Side-chain swaps in a nanobody against a TFIIB-type zinc ribbon protein

The starting design was a nanobody modelled against a TFIIB-type zinc ribbon-containing protein from Spirochaetia, with CDR3 and part of its framework lying across the target's surface.

Target sequence: MSGGQNVKSVRIWRTLNVDEVKEQTMLIEDLYGFCGNCRAVGLNYLTDAACKECGTQFKYLASKLKDPAEIGKILNRIKKEGLSYQLIDRDHFERASAHDAVNKLFG

Starting nanobody: QVQLQESGGGLVQAGGSLRLSCAASGNIGSIASMGWYRQAPGKEREFVAGIRSVRTRYADSVKGRFTISRDNAKNTVYLQMNSLKPEDTAVYYCAATLEGPFNAYWGQGTQVTVSS

Predicted structure:
């Protein structure tokens, strides 16, 4: 049940265009997060399908959580509310975003 | 990267006012937005107010009573809190988001206590 969701989150992160993901991601701490496109604060992923300031539609949630049990709680909450977000690892994405920026400068 | 320092909290009677400050230091040129959150004992942290460029947003519970503003020269954001109520009692946290890093930064919090 939950194993496929964890695998999808990791694989989506590795195969996605960084700029596209950033534009459609909410970065979450708990219930509140900020927009990956415009950096607006005070968004709630349970109620805000789109950014209240720039209008981007959120497809992804980026979290710092590493514990499978805590990740499962977020995924269960998303499923329970009928939401369709894909969860990505914030730290891994952050490193890939930094790498991509360096490549663009020298590439 | 970015350090945030809140100040201005304290004890105040209901109906009174306080002004919180959040001074940013470090790599401040990349700050995209700043905001205030609060957490009362035994409750979840909640959004209070945010500012991005010239745009402001407020939680419904504080609209008309609280005003967020920014002094770009001082890299400081303020929360003017008027008509305070006992239910505004909480630790208030400043937060900032950056343009580059996919991350947010938080202050240590400042206690606001509103007595009846």
């Amino acid at each position: 049940m939950s194993g496929g969701q964890n695998v999808k989150s990791v694989r989506i992160w590795r195969t996605l265009n960084v700029d596209e993901v950033k534009e459609q991601t909410m970065l979450i701490e708990d219930l509140y997060g900020f927009c990956g496109n415009c950096r607006a604060v005070g968004l709630n992923y349970l109620t805000d399908a789109a950014c209240k300031e720039c209008g981007t539609q959120f497809k992804y949630l980026a979290s710092k959580l590493k514990d499978p049990a805590e990740i499962g709680k977020i995924l269960n909450r998303i499923k329970k509310e009928g939401l369709s977000y894909q969860l990505i690892d914030r730290d891994h994405f952050e490193r890939a975003s930094a790498h991509d920026a360096v490549n663009k400068l020298f590439g | 990267q970015v350090q945030l320092q809140e100040s201005g909290g304290g004890l105040v009677q209901a109906g009174g006012s306080l002004r919180l400050s959040c001074a940013a230091s470090g790599n401040i040129g990349s700050i995209a937005s700043m905001g205030w959150y609060r957490q009362a004992p035994g409750k979840e942290r909640e959004f209070v107010a945010g500012i991005r460029s010239v745009r402001t947003r407020y939680a419904d519970s504080v609209k008309g009573r609280f005003t967020i503003s920014r002094d770009n020269a001082k890299n400081t954001v303020y929360l003017q809190m008027n008509s305070l109520k006992p239910e505004d009692t909480a630790v208030y946290y400043c937060a900032a988001t950056l343009e580059g890093p996919f991350n947010a930064y938080w202050g240590q919090g400042t206690q606001v206590t509103v007595s009846s």

No binding was measured; all structures and outcomes are computed predictions. Numbering is sequential along each chain and follows no antibody scheme.

The binder's Ser33 and Thr97 hydrogen-bonded to the backbone of target Arg39, while framework residues Tyr37 and Phe47 covered target Tyr32. CDR2 arginines paired with target Glu53, and CDR3 reached target Phe34 and the helix bearing Arg90 and Phe93. Each mutant was made from the best design so far, called the parent.

The first mutant was Ile28Thr/Asn103Arg. Ile28, in CDR1, had no steady contact, while Asn103, in CDR3, hydrogen-bonded to target Arg90. The mutant was predicted to bind better and became the parent. Thr28 made no steady contact either, Arg103 only grazed target Phe34, Arg90 and Glu94, and binder Phe102 lost its contacts with target Thr25 and Glu94. The contacts did not explain the gain.

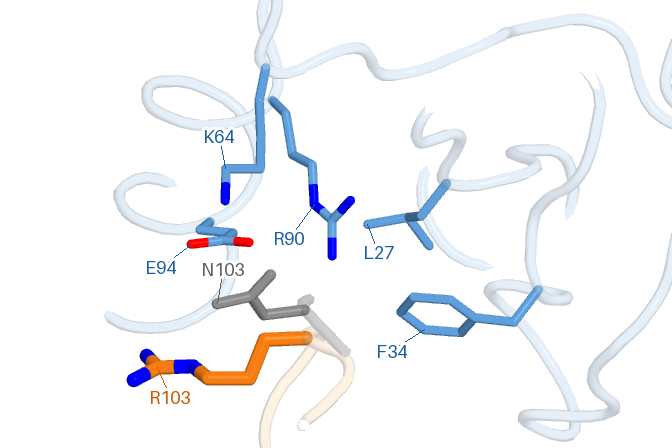
Asn103Arg near target Phe34, Arg90 and Glu94, with the old side chain gray, the new one orange and target residues blue. Throughout, dashed lines are the polar contacts of just the one model drawn; the text counts only contacts that most of the models share.

In Arg55Pro/Ala104Gly, the CDR2 arginine had hydrogen-bonded to the backbone of target Lys52 and rested on Glu53, and the CDR3 alanine had rested on target Phe34. Predicted affinity fell sharply. Both new residues kept only glancing contact. Proline may have distorted CDR2, or the missing methyl may have loosened the fit against the ring.

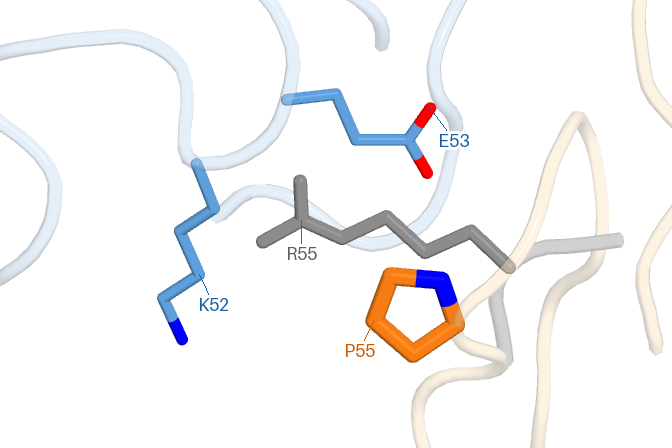
Arg55Pro beside target Lys52 and Glu53.

Arg52Asn/Ser53Arg/Glu99Asp changed CDR2 and CDR3. Arg52 had lain against target Cys38 and Ala40 and salt-bridged Glu53, Ser53 had no steady contact, and the Glu99 backbone had bonded to target Arg39. The mutant was predicted to bind more favorably than the parent, and all three swaps were carried forward. Asn52 hydrogen-bonded to target Glu53, Arg53 found no steady partner, and Asp99 kept the backbone bond. Binder Ser33, Glu44 and Pro101 gained contacts with target Val41, Lys73 and Arg39, respectively. The binder may have seated better, though no single swap could be credited.

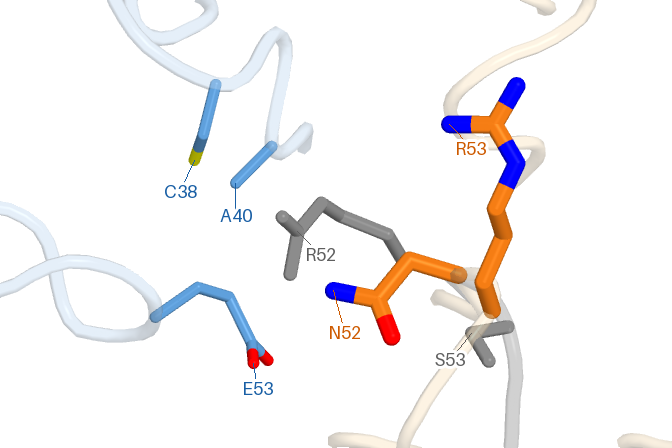
Arg52Asn and Ser53Arg near target Cys38, Ala40 and Glu53.

Thr97Arg replaced a CDR3 residue that nestled among target Phe34, Arg39 and Val41 and hydrogen-bonded to the Arg39 backbone. The swap was predicted to leave the binder far less able to bind. No reliable complex emerged. A long, charged side chain probably could not fit this close space, especially beside another arginine.

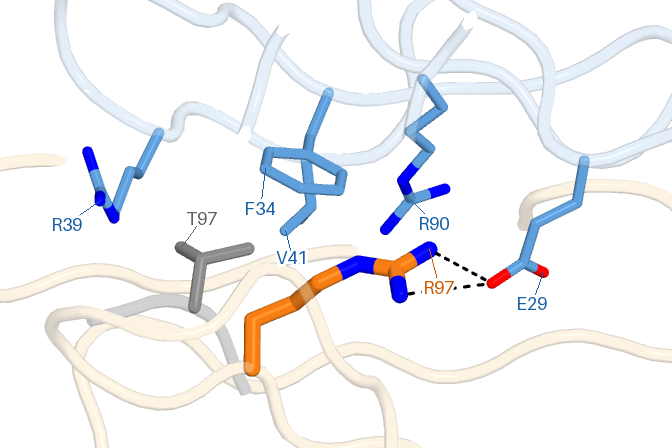
Thr97Arg among target Phe34, Arg39 and Val41.

Pro101Gly altered a CDR3 residue whose backbone bonded to target Arg39. Computed affinity rose, and this mutant became the parent. Gly101 kept the bond, and binder Tyr37 and Phe102 settled against target Gly42 and Glu94, respectively. Binder Glu44 and Arg45 lost their salt bridges, however, and Glu44 came near the like-charged target Asp30. Glycine's backbone freedom may have let the loop lie more comfortably.

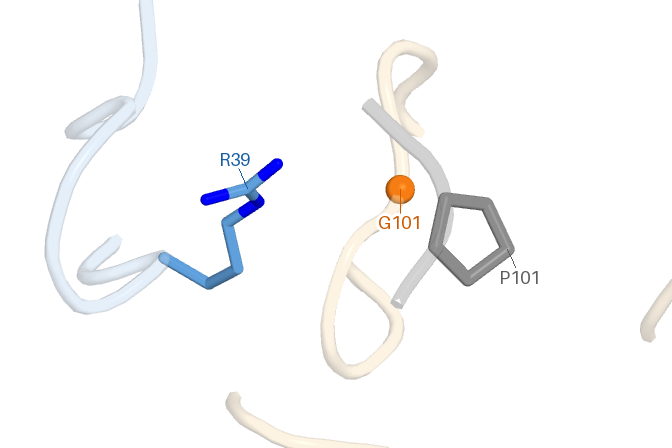
Pro101Gly beside target Arg39.

Ser33Asp/Arg57Gly/Phe102Pro touched all three CDRs. On the target, Ser33 had bonded to the Arg39 backbone and touched Val41; Arg57 had bonded to the Val41 backbone, lain against Lys52 and salt-bridged Glu53; and Phe102 had rested on Leu27, Phe93, Glu94 and Ser97. The mutant was expected to bind far less favorably and had no dependable pose. The added charge, the lost salt bridge or the lost ring could each have been responsible.

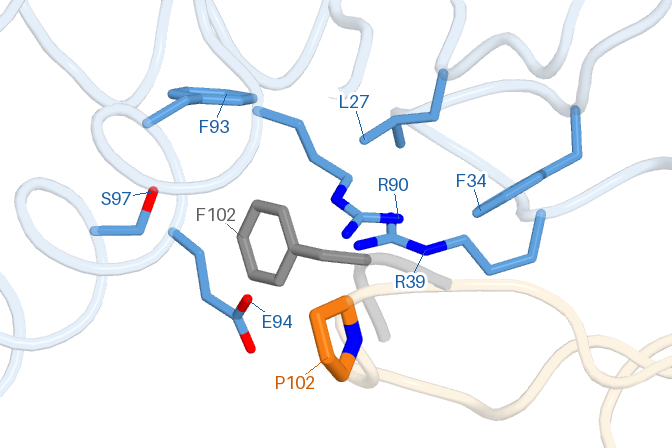
Phe102Pro, laid onto the parent's pose, near target Leu27, Phe93, Glu94 and Ser97.

Ser33Ile changed only the CDR1 serine that met the target's Arg39 backbone and Val41. Predicted binding was much weaker. The model could not place the binder with confidence. Isoleucine is bulkier and has no hydroxyl, suggesting that this spot against the target's loop suited a small hydrogen-bonding side chain.

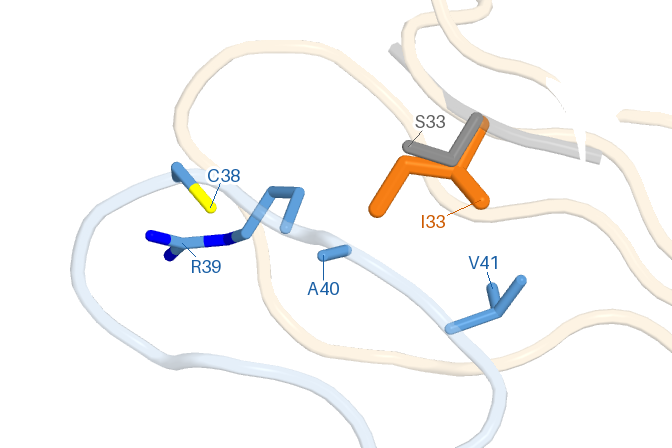
Ser33Ile, laid onto the parent's pose, beside target Cys38, Arg39, Ala40 and Val41.

Thr97Val/Gly101Asp/Arg103Trp lay wholly in CDR3. Thr97 had touched target Phe34 and Val41 and, like Gly101, bonded to Arg39. Arg103 by now lay against the like-charged target Arg90 and salt-bridged Asp91 and Glu94. Modelled affinity dropped steeply. Val97 kept the packing without the hydrogen bond, and Asp101 kept its backbone bond. Trp103 spread over target Leu27, Ala62, Ser63, Lys64 and Arg90 and bonded to Glu94. The wider contact perhaps could not repay the lost hydroxyl, glycine flexibility and salt bridges.

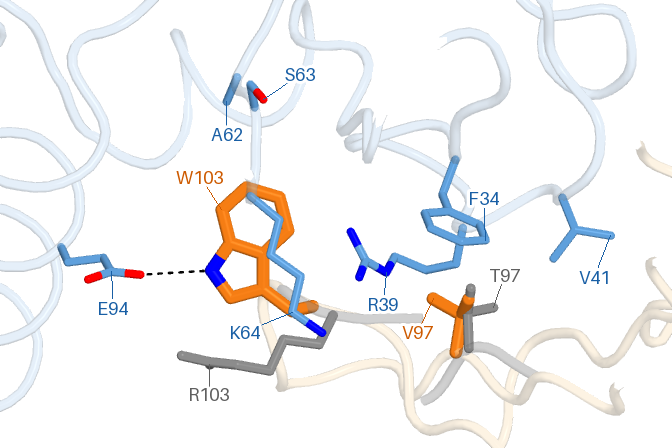
Arg103Trp and Thr97Val with target Phe34, Arg39, Val41, Lys64 and Glu94.

In Thr97Ser/Gly101Gln/Phe102Ser, the first two residues had bonded to target Arg39, and the phenylalanine had covered target Leu27 and Phe93. The mutant's computed binding was much less favorable than the parent's. Its placement was uncertain. Serine retained a hydroxyl at 97, but the swaps stripped nonpolar surface from 97 and 102 and put a side chain at 101, any of which might have mattered.

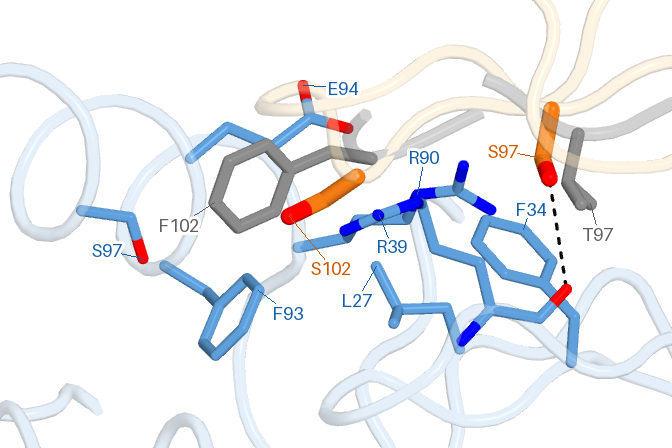
Phe102Ser and Thr97Ser near target Leu27, Phe34, Arg39 and Phe93.

Met34Leu/Arg103Tyr/Ala104Gly replaced a CDR1 methionine that just brushed target Val41, the arginine paired with target Asp91 and Glu94, and the alanine on target Phe34. It was predicted to be far less able to bind. No trustworthy pose was found. Losing the charge or the methyl was a plausible cause, although Leu34 could also have disturbed the binder's own packing.

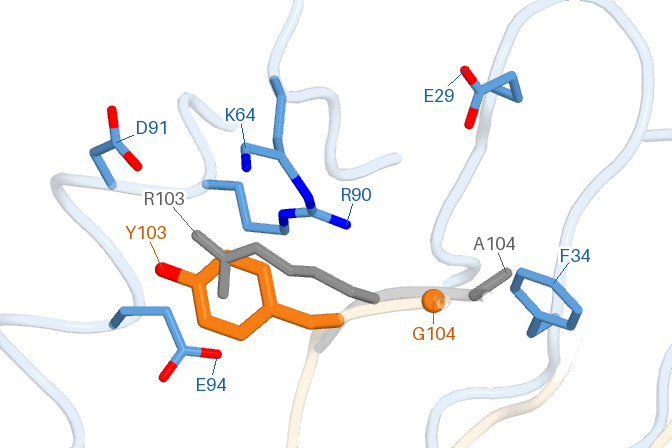
Arg103Tyr and Ala104Gly near target Phe34, Arg90, Asp91 and Glu94.

Gly101Pro/Ala104Leu restored the starting proline in place of the glycine bonded to target Arg39 and enlarged the residue on target Phe34. Computed affinity fell a long way. Pro101 only skimmed Arg39, which bonded instead to the backbones of binder Leu98 and Asp99. Leu104 still met Phe34, but binder Phe102 left target Glu94. A stiffer, bulkier CDR3 had probably shifted out of its preferred position.

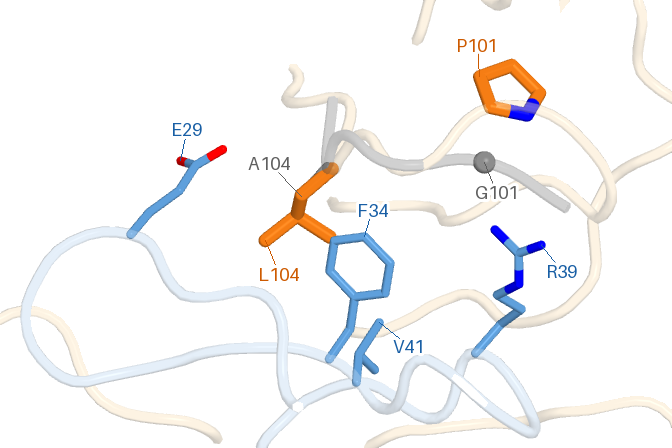
Ala104Leu and Gly101Pro with target Phe34, Arg39 and Val41.

Gly101Ser added a small side chain to the residue whose backbone bonded to target Arg39. The mutant was predicted to bind less favorably than the parent. Ser101 kept that bond, but binder Gly100 lost its own, and binder Phe102 picked up target Lys22, Gly36 and Arg39. Even a small side chain seemed to reshape the loop, consistent with a preference for glycine.

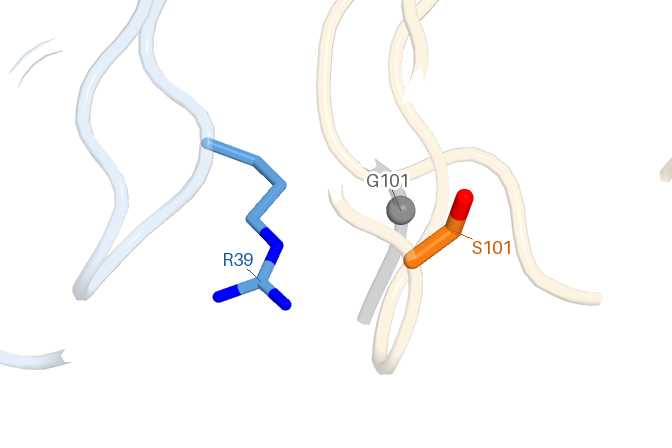
Gly101Ser beside target Arg39.

Arg57Leu/Arg103Glu replaced the CDR2 arginine that engaged target Val41, Lys52 and Glu53 and the CDR3 arginine that paired with target Asp91 and Glu94. The predicted result was a much poorer binder. It had no settled pose. Leucine cannot form a salt bridge, and Glu103 would have faced acidic residues, so either swap could have contributed.

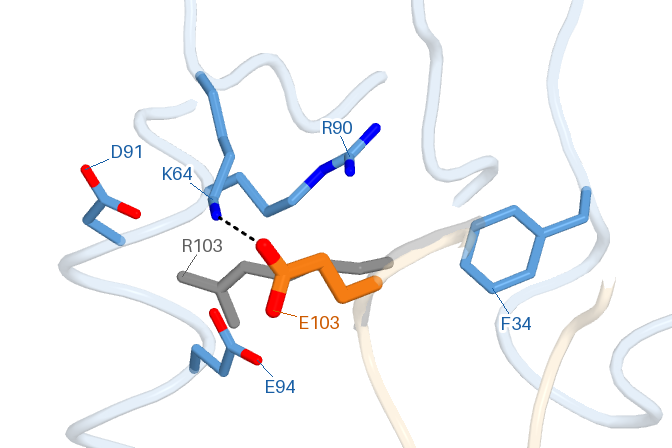
Arg103Glu near target Arg90, Asp91 and Glu94.

Arg57Met/Phe102Val exchanged the same CDR2 arginine, salt-bridged to target Glu53, along with the ring on target Leu27 and Phe93. Modelled affinity fell heavily. The complex could not be predicted reliably. Methionine offers length without charge, and valine was probably too short for the nonpolar patch; their effects could not be separated.

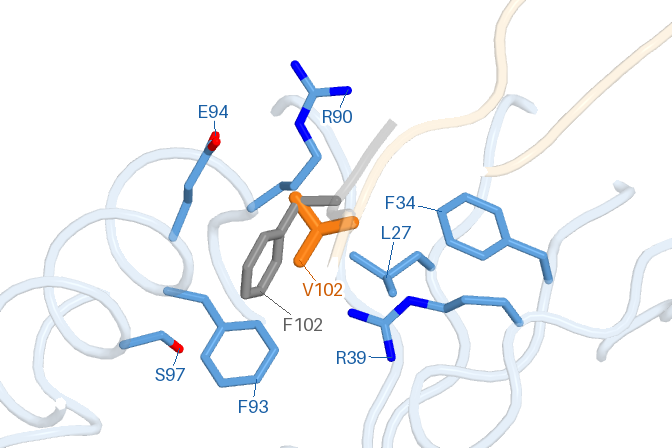
Phe102Val, laid onto the parent's pose, near target Leu27, Phe93, Glu94 and Ser97.

Arg55Gln neutralized a CDR2 residue that, in this parent, rested on target Glu53 and salt-bridged it. The mutant was expected to bind about as favorably as the parent, which was retained. Gln55 made only faint contact, and binder Arg103 lost its salt bridge to target Glu94. The charge at 55 appeared dispensable, perhaps because binder Asn52 and Arg57 still engaged Glu53. This also suggested that lost charge did not explain the Arg55Pro/Ala104Gly result.

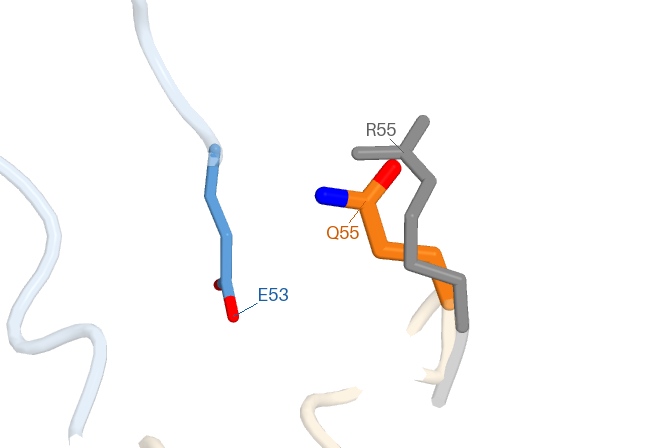
Arg55Gln beside target Glu53.

Phe102Leu replaced the CDR3 ring lying on target Leu27, Phe93, Glu94 and Ser97. The swap was predicted to weaken binding. Leu102 kept most of those neighbors and gained a backbone bond to target Arg90, but no longer reached Ser97. Leucine probably filled the patch less completely than a flat aromatic ring.

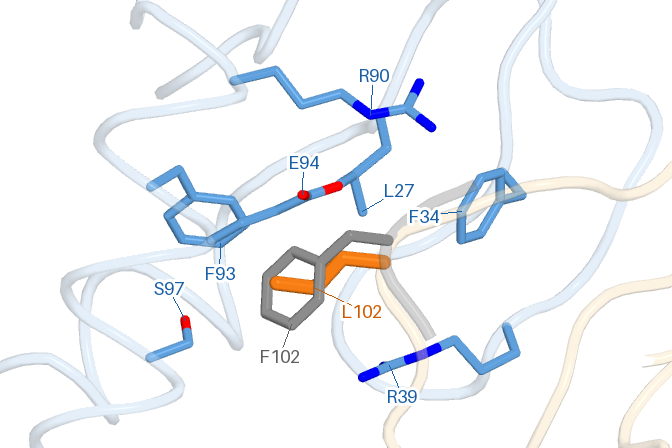
Phe102Leu against target Leu27, Arg90, Phe93, Glu94 and Ser97.

Arg103Tyr, on its own, replaced the arginine that lay against target Arg90 and salt-bridged Asp91 and Glu94. Computed affinity fell steeply. Tyr103 hydrogen-bonded to both acids and touched target Lys64 and Arg90, while binder Asn52 and Trp106 lost their bonds to target Glu53 and Glu29, respectively. Neutral hydrogen bonds apparently could not replace the charge pairing, and the ring may have shifted the binder.

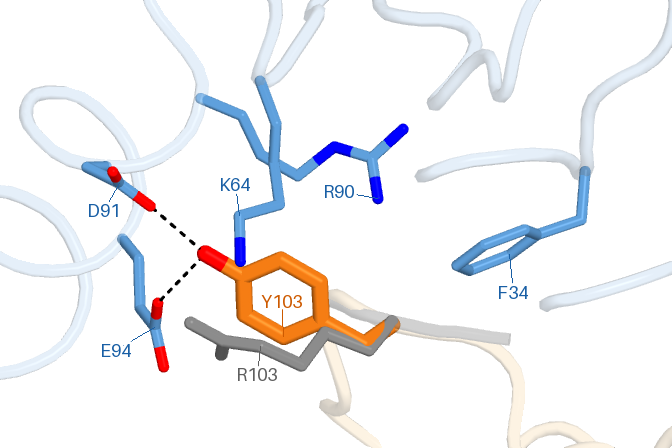
Arg103Tyr among target Lys64, Arg90, Asp91 and Glu94.

Thr97Arg/Leu98Tyr/Gly101Pro changed the CDR3 stretch along target Arg39, to which Thr97 and Gly101 had bonded and which Leu98 had lightly touched. The mutant's modelled binding was far less favorable than the parent's. No convincing pose emerged. Thr97Arg alone had done the same to an earlier parent, so crowding at 97 was a likely cause, and little could be learned about Tyr98.

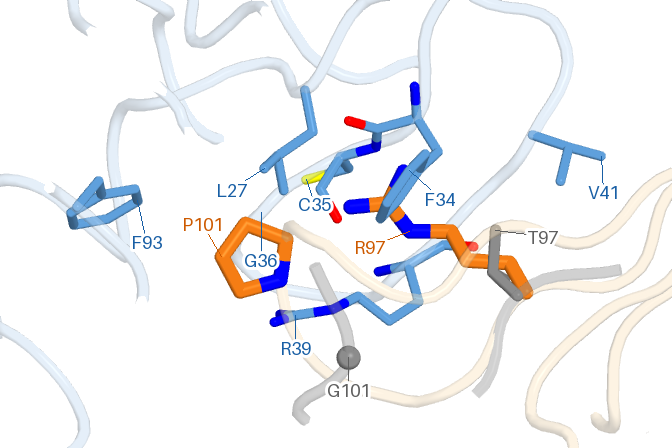
Thr97Arg and Gly101Pro, laid onto the parent's pose, near target Phe34, Arg39 and Val41.

The best design overall carried Ile28Thr/Arg52Asn/Ser53Arg/Glu99Asp/Pro101Gly/Asn103Arg. It was predicted to bind far better than the start, with a confidently modelled interface.

Final nanobody: QVQLQESGGGLVQAGGSLRLSCAASGNTGSIASMGWYRQAPGKEREFVAGINRVRTRYADSVKGRFTISRDNAKNTVYLQMNSLKPEDTAVYYCAATLDGGFRAYWGQGTQVTVSS

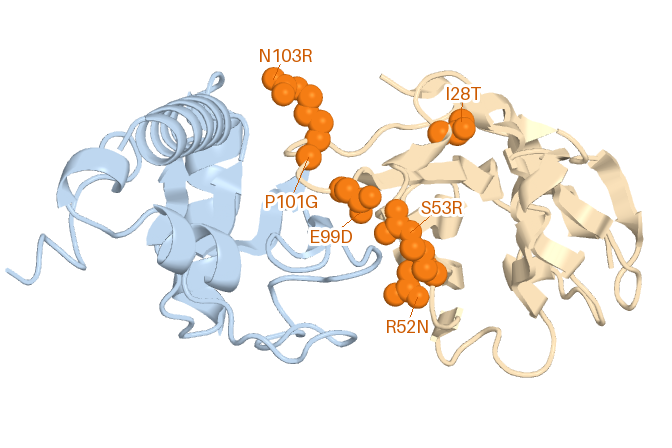
The whole final complex, with the target pale blue, the binder pale orange and side chains that differ from the start as orange spheres.

The predictions favored a binder fitted closely to the target's Arg39 to Gly42 loop. That meant small hydroxyl side chains at binder positions 33 and 97, serine and threonine, bonding to the Arg39 backbone, and glycine at 101. They also favored phenylalanine at 102 against target Leu27 and Phe93, and arginine at 103 beside target Asp91 and Glu94. Arg57 by target Glu53 and Ala104 on target Phe34 looked worth keeping, though they were only changed alongside other residues. Asn52 likewise arrived with other swaps, and the framework's Tyr37, Phe47 and Trp106 made contact but went untested. Position 55 tolerated glutamine. The changes to avoid, by these predictions, were bulk at 33 or 97, a side chain at 101, a smaller residue at 102, and an aromatic ring in place of the positive charge at 103.